A phenylalanine on one helix of a bacterial Crp/Fnr family transcriptional regulator marks the site for this nanobody. Around it lie charged helical surfaces and a largely hydrophobic tail. All the structures and outcomes here are computed, and none has been tested at the bench.

The target: MSFKKGQIIFKEGGHPLGIYCVNEGKVKVSHSGQDGKDQIIHLAKNGDVLGYRALLSSEKYNATAVAIDDTKVCFVPKDAFFQVLKTSHGLSLEIIKLLATELRRAVDTITDLAQKPVRERTAEALLFLKETYGFEEDGATIDVVLSREDIANLVGTATETAIRLLSEFKNDKIVEFVGKKIKIIDMAKLVKTANILY

The starting nanobody: QVQLVESGGGLVQAGGSLRLSCAASGSTFDFFAMGWYRQAPGKQRELVAAILRGGVTNYGDFVKGRFTISRGNAKNTVYLQMNSLSVEDTAVYYCAALEIADWTNKHLYWGQGTQVTVSS

Numbering runs sequentially along each chain. At the outset, the binder's CDR3 loop sets Ile100 and Trp103 against that phenylalanine, Phe128, while CDR1, CDR2 and part of the framework cover the target's Val191, Ile196 and Leu197.

With lysine in place of Glu99 and tyrosine in place of His107, does the binder match, exceed or fall short of the start? It matches it in predicted binding, so the start remains the running best. These CDR3 substitutions give up a salt bridge to the target's Arg105 and a hydrogen bond to its Asp108. The pose shifts and the tyrosine meets target Arg104, which may compensate.

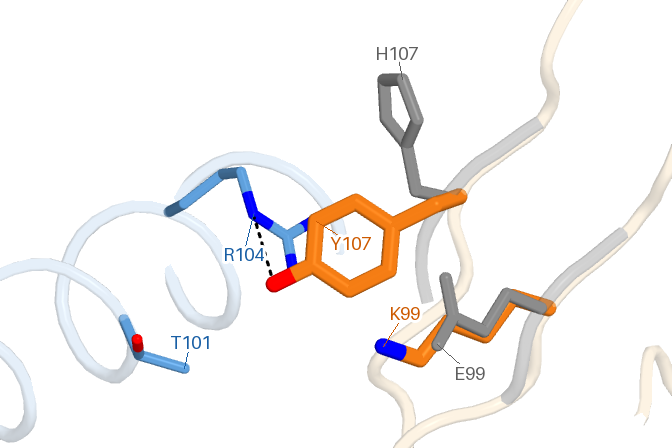
Tyrosine for His107 and lysine for Glu99, with old side chains gray, new ones orange, and the target's Thr101 and Arg104 blue. In every panel, a dashed line is a polar contact in that particular model; the description keeps to bonds found in a majority of the models.

How does proline in place of Asn105 change binding? It erodes predicted binding. This CDR3 asparagine rests against the target's Glu102 and Arg105, whereas the mutant cannot be placed reliably. Proline restricts the backbone, which may not suit this point in the loop.

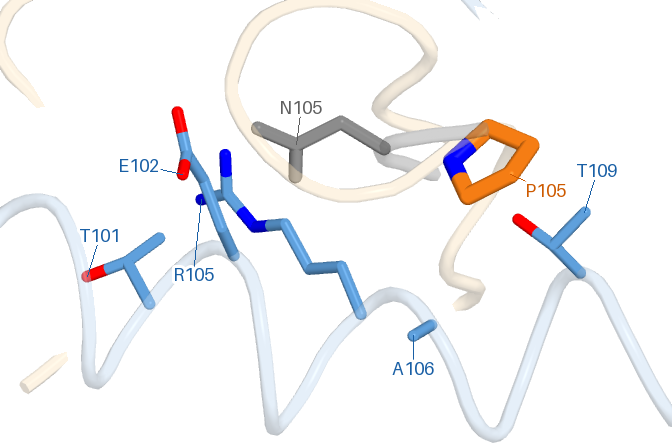
Proline for Asn105, with the target's Glu102, Arg105 and Thr109.

What's the verdict on arginine in place of His107? Neutral: modelled binding is about the same, and the substitution is set aside. The hydrogen bond to target Asp108 goes, and the new positive charge sits near target Arg104. As the pose shifts, the binder's Phe32 reaches target Val191, perhaps offsetting the cost.

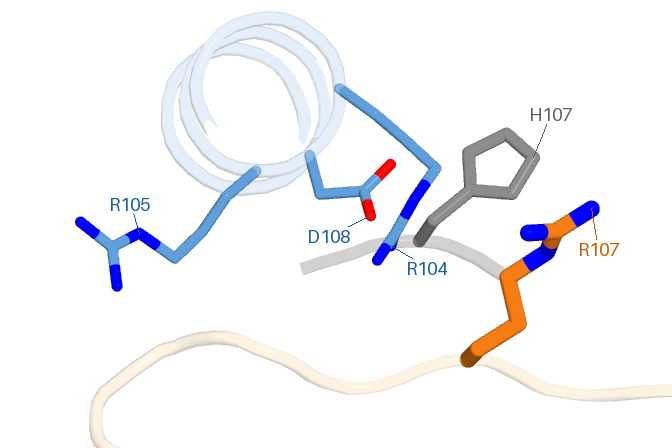
Arginine for His107, beside the target's Arg104, Arg105 and Asp108.

Do leucine in place of Arg53 and glutamine in place of Thr104 compromise binding? Yes, the prediction is weaker. Arg53 in CDR2 forms a salt bridge with target Glu131, and Thr104 in CDR3 hydrogen bonds to target Ile41 and Thr109. The mutant has no dependable pose, and neither substitution can be singled out.

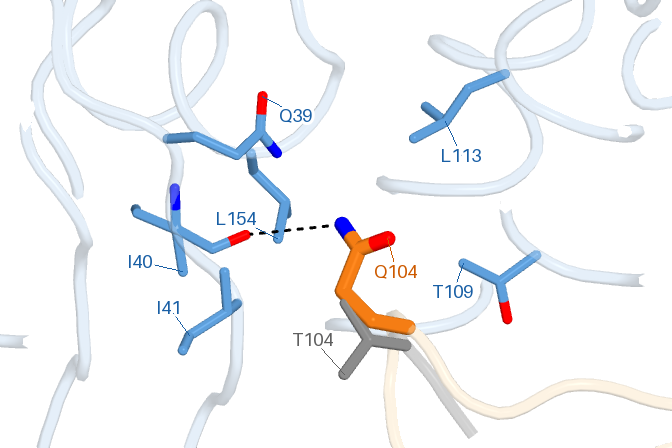
Glutamine for Thr104, near the target's Ile40, Ile41 and Thr109.

Does aspartate in place of Leu52 hurt? Yes, predicted binding suffers badly. This CDR2 leucine lies against the target's Val191, and with aspartate no convincing complex emerges. Burying a charge against a hydrophobic side chain is a likely cause.

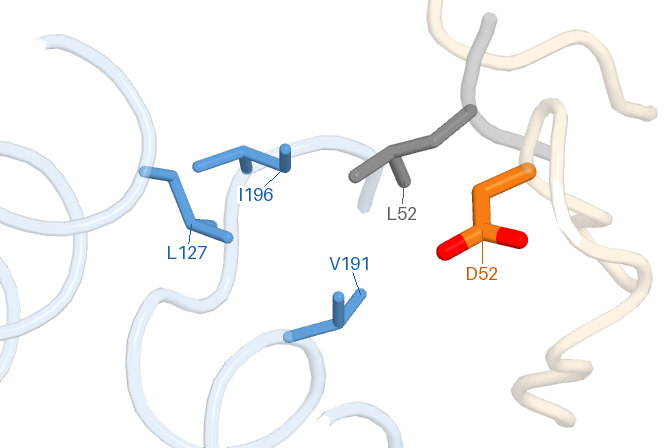
Aspartate for Leu52, with the target's Leu127, Val191 and Ile196.

Tyrosine in place of Ala33 and leucine in place of Val56: keep or toss? Toss, since computed binding is far worse. Ala33 in CDR1 just grazes target Ile196 and Leu197, while Val56 in CDR2 meets target Met187. There may be no room for a tyrosine ring, but with paired substitutions and an uncertain pose, that is a guess.

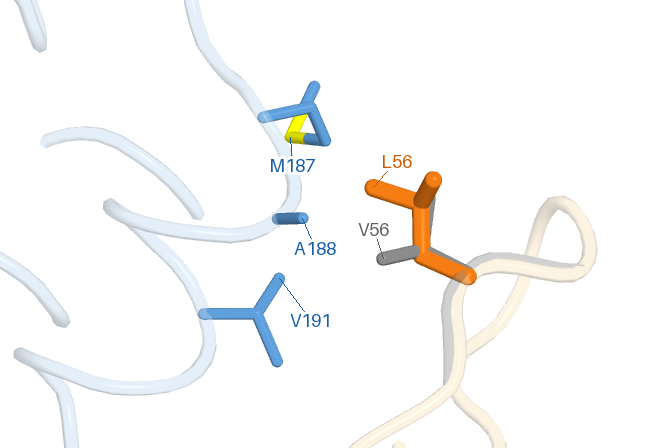
Leucine for Val56, by the target's Met187, Ala188 and Val191.

Does a mutant with lysine in place of Phe32 and leucine in place of Trp103 match, exceed or fall short of the running best? It is predicted to fall far short. Phe32 in CDR1 touches the target's Leu127, Glu131 and Ile196, and Trp103 nestles among the target's Glu124, Ala125, Phe128 and Leu154. Without these rings there is no trustworthy pose, plausibly because so much nonpolar surface disappears.

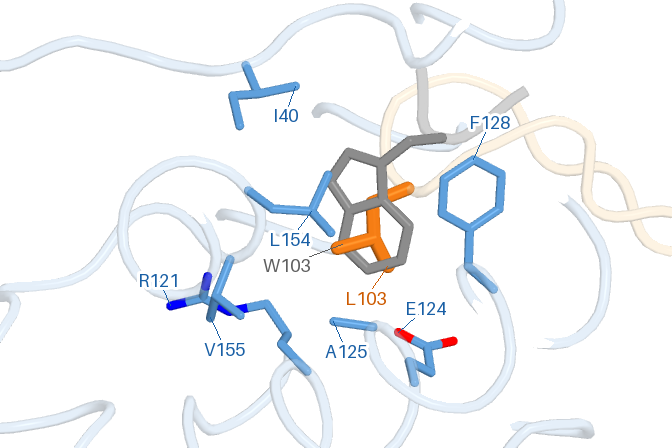
Leucine for Trp103, among the target's Glu124, Ala125, Phe128 and Leu154.

What does proline in place of Thr104 do to binding? It boosts predicted binding, and this mutant becomes the running best. The threonine's hydrogen bonds to target Ile41 and Thr109 vanish, and the proline only brushes target Thr109 and Phe128. Those local contacts don't explain the gain. Proline may brace CDR3 in a useful shape, and in the shifted pose the binder's Phe32 and Val56 reach target Val191 and Ala188, respectively.

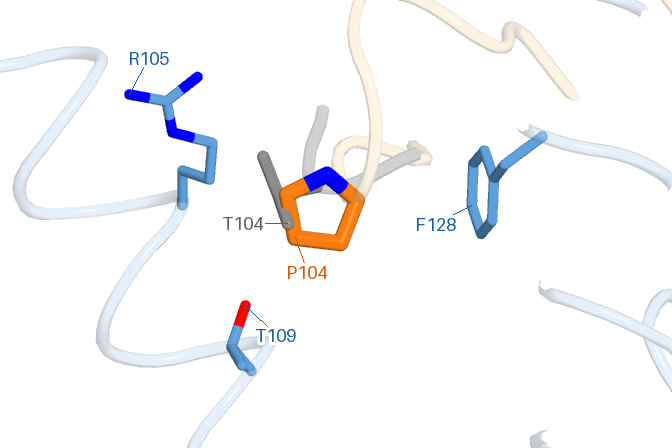
Proline for Thr104, with the target's Arg105, Thr109 and Phe128.

What's the verdict on tryptophan in place of Phe32 and proline in place of Asp102? Unfavourable, with weaker modelled binding. The larger ring trades target Val191 for Ile196 and adds a hydrogen bond to Glu131. In CDR3, the proline loses the aspartate's salt bridge to target Lys45 and makes little contact of its own. Either substitution could be responsible.

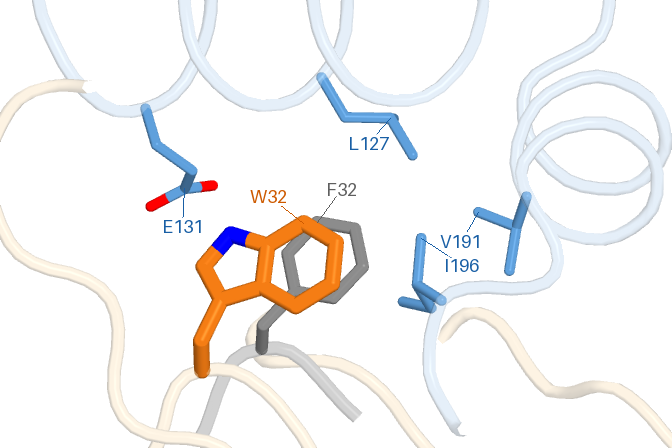
Tryptophan for Phe32, amid the target's Leu127, Glu131, Val191 and Ile196.

Does glycine in place of Trp103 compromise binding? Yes, it is expected to weaken. In the running best, the tryptophan spans the target's Ile40 to Leu43, Phe128 and Leu154. Glycine offers only a backbone hydrogen bond to target Thr132. Neighbouring loop residues pick up contacts, but apparently too little to replace the ring.

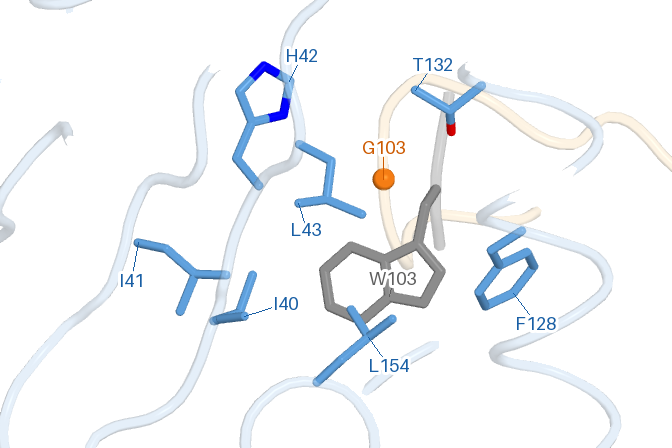
Glycine for Trp103, with the target's Ile40 to Leu43, Phe128 and Leu154.

Do valine in place of Asn105 and arginine in place of His107 hurt? No, they help predicted binding, and both join Pro104 in the running best. Where the asparagine leans only on target Arg105, valine also reaches Arg104 and Asp108, whose side chains offer carbon surface beneath their charged tips. The new arginine loses the histidine's hydrogen bond to target Arg104 and brings like charges together. It was neutral earlier, which points toward valine, but valine is never tested alone.

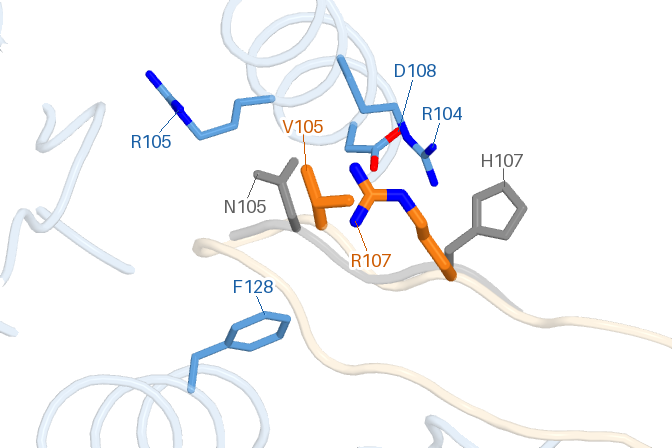
Valine for Asn105 and arginine for His107, beside the target's Arg104, Arg105 and Asp108.

Tyrosine in place of Leu52: keep or toss? Toss, as predicted binding drops sharply. Tyrosine still contacts target Val191, though the binder's Phe32 loses touch with target Ile196. The contacts hardly account for so large a fall, but the bulky ring may fit poorly where leucine sits snugly.

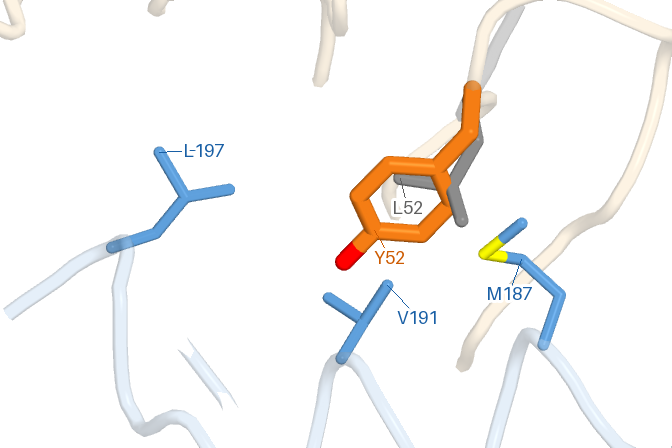
Tyrosine for Leu52, near the target's Met187, Val191 and Leu197.

With glutamate in place of Ala50, does binding match, exceed or fall short of the running best? It falls far short in the prediction. This small CDR2 residue sits against the target's Leu197, and the mutant finds no reliable placement. A longer, charged side chain probably has neither room nor a partner there.

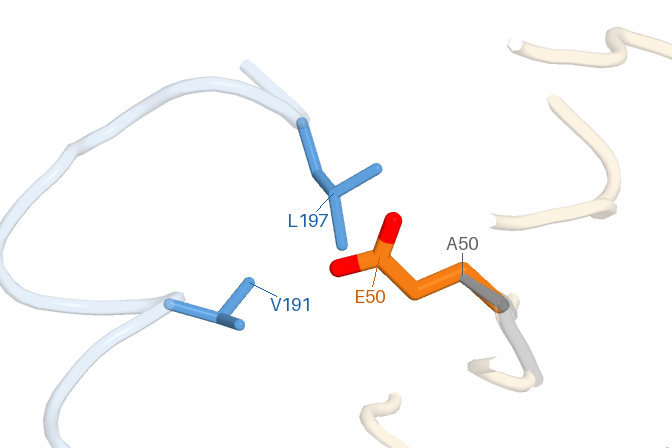
Glutamate for Ala50, with the target's Val191 and Leu197.

How do isoleucine in place of Leu52 and valine in place of Trp103 change binding? They erode computed binding severely. Isoleucine keeps the contact with target Val191, and valine still reaches target Phe128 and Leu154, exchanging Ala125 for Leu43. Such similar contacts leave the loss unexplained, though size and shape may matter as much as hydrophobicity at one or both positions.

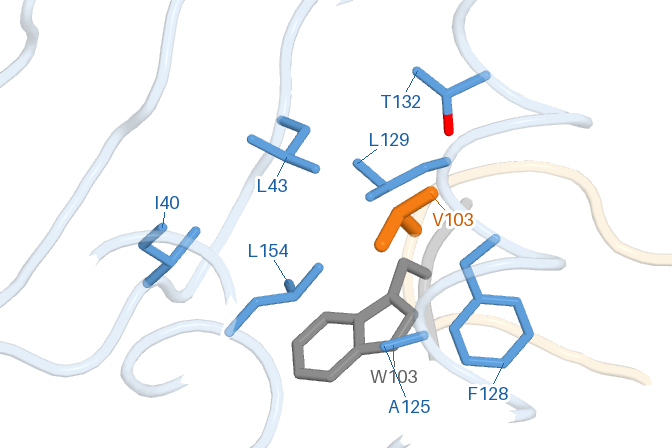
Valine for Trp103, among the target's Leu43, Ala125, Phe128 and Leu154.

What's the verdict on isoleucine in place of Asn58? Favourable: predicted binding improves, and the running best takes it on. This CDR2 asparagine only skims the target, while isoleucine settles against its Ala188, Val191 and Lys192. With no other contacts changing, better nonpolar packing on this helix is the likely reason.

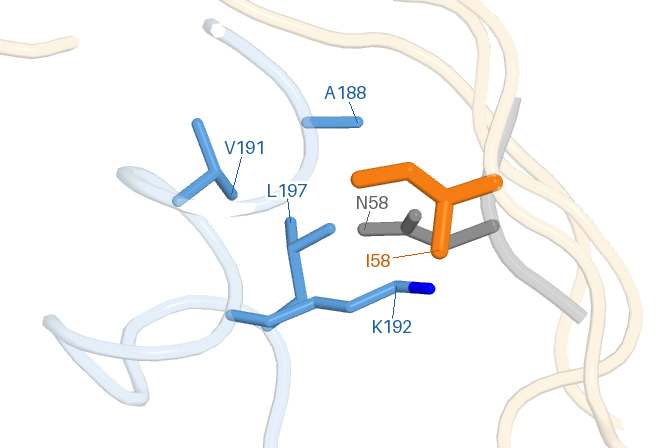
Isoleucine for Asn58, by the target's Ala188, Val191 and Lys192.

Do arginine in place of Phe32 and isoleucine in place of Val56 compromise binding? Yes, and the predicted loss is large. Arginine forms a salt bridge with target Glu131, but the binder's Arg53 loses its own, and the ring's contacts with target Val191 and Ile196 disappear. Isoleucine keeps target Ala188 and adds Met187. The missing ring seems the likelier cause, although the pair cannot be separated.

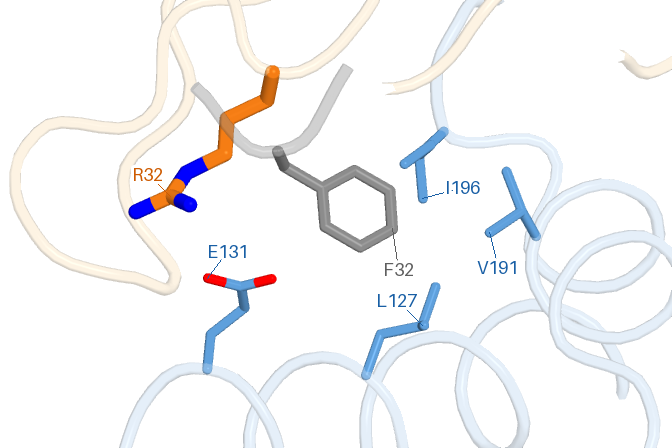
Arginine for Phe32, with the target's Glu131, Val191 and Ile196.

The best design overall carries Ile58, Pro104, Val105 and Arg107, and is predicted to bind far better than the start: QVQLVESGGGLVQAGGSLRLSCAASGSTFDFFAMGWYRQAPGKQRELVAAILRGGVTIYGDFVKGRFTISRGNAKNTVYLQMNSLSVEDTAVYYCAALEIADWPVKRLYWGQGTQVTVSS

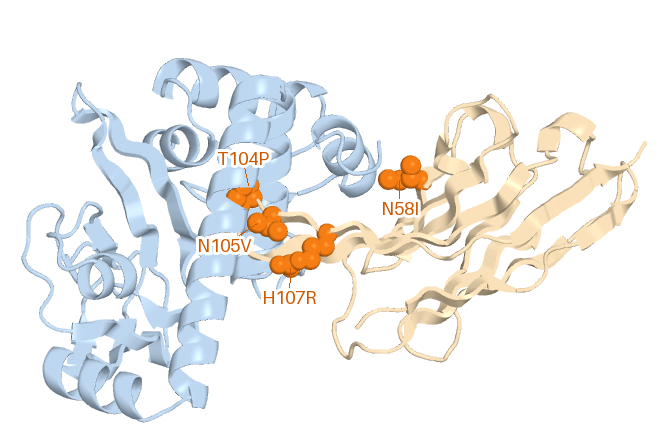
The final complex, with the target pale blue, the binder pale orange, and side chains that differ from the start as orange spheres.

The predictions favour a binder that fits nonpolar side chains closely to two areas. Around the target's Phe128 and Leu154, they favour a large ring at binder position 103. Proline follows at 104, and valine at 105, paired with arginine at 107, lies along the target's charged helix. Around the target's Ala188, Val191, Ile196 and Leu197, they favour leucine at binder position 52, a hydrophobic residue such as isoleucine at 58, and alanine over glutamate at 50. The binder's Phe32 also looks worth keeping, though it is only ever replaced alongside another residue.

The things to avoid in the binder are negative charge at 50 or 52, tyrosine at 52, proline at 105 and a shrunken side chain at 103. Its Arg53 and Lys106 make salt bridges to the target's Glu131 and Glu124 in the final model, but the original polar contacts at 99, 104 and 107 can be traded away without a predicted loss.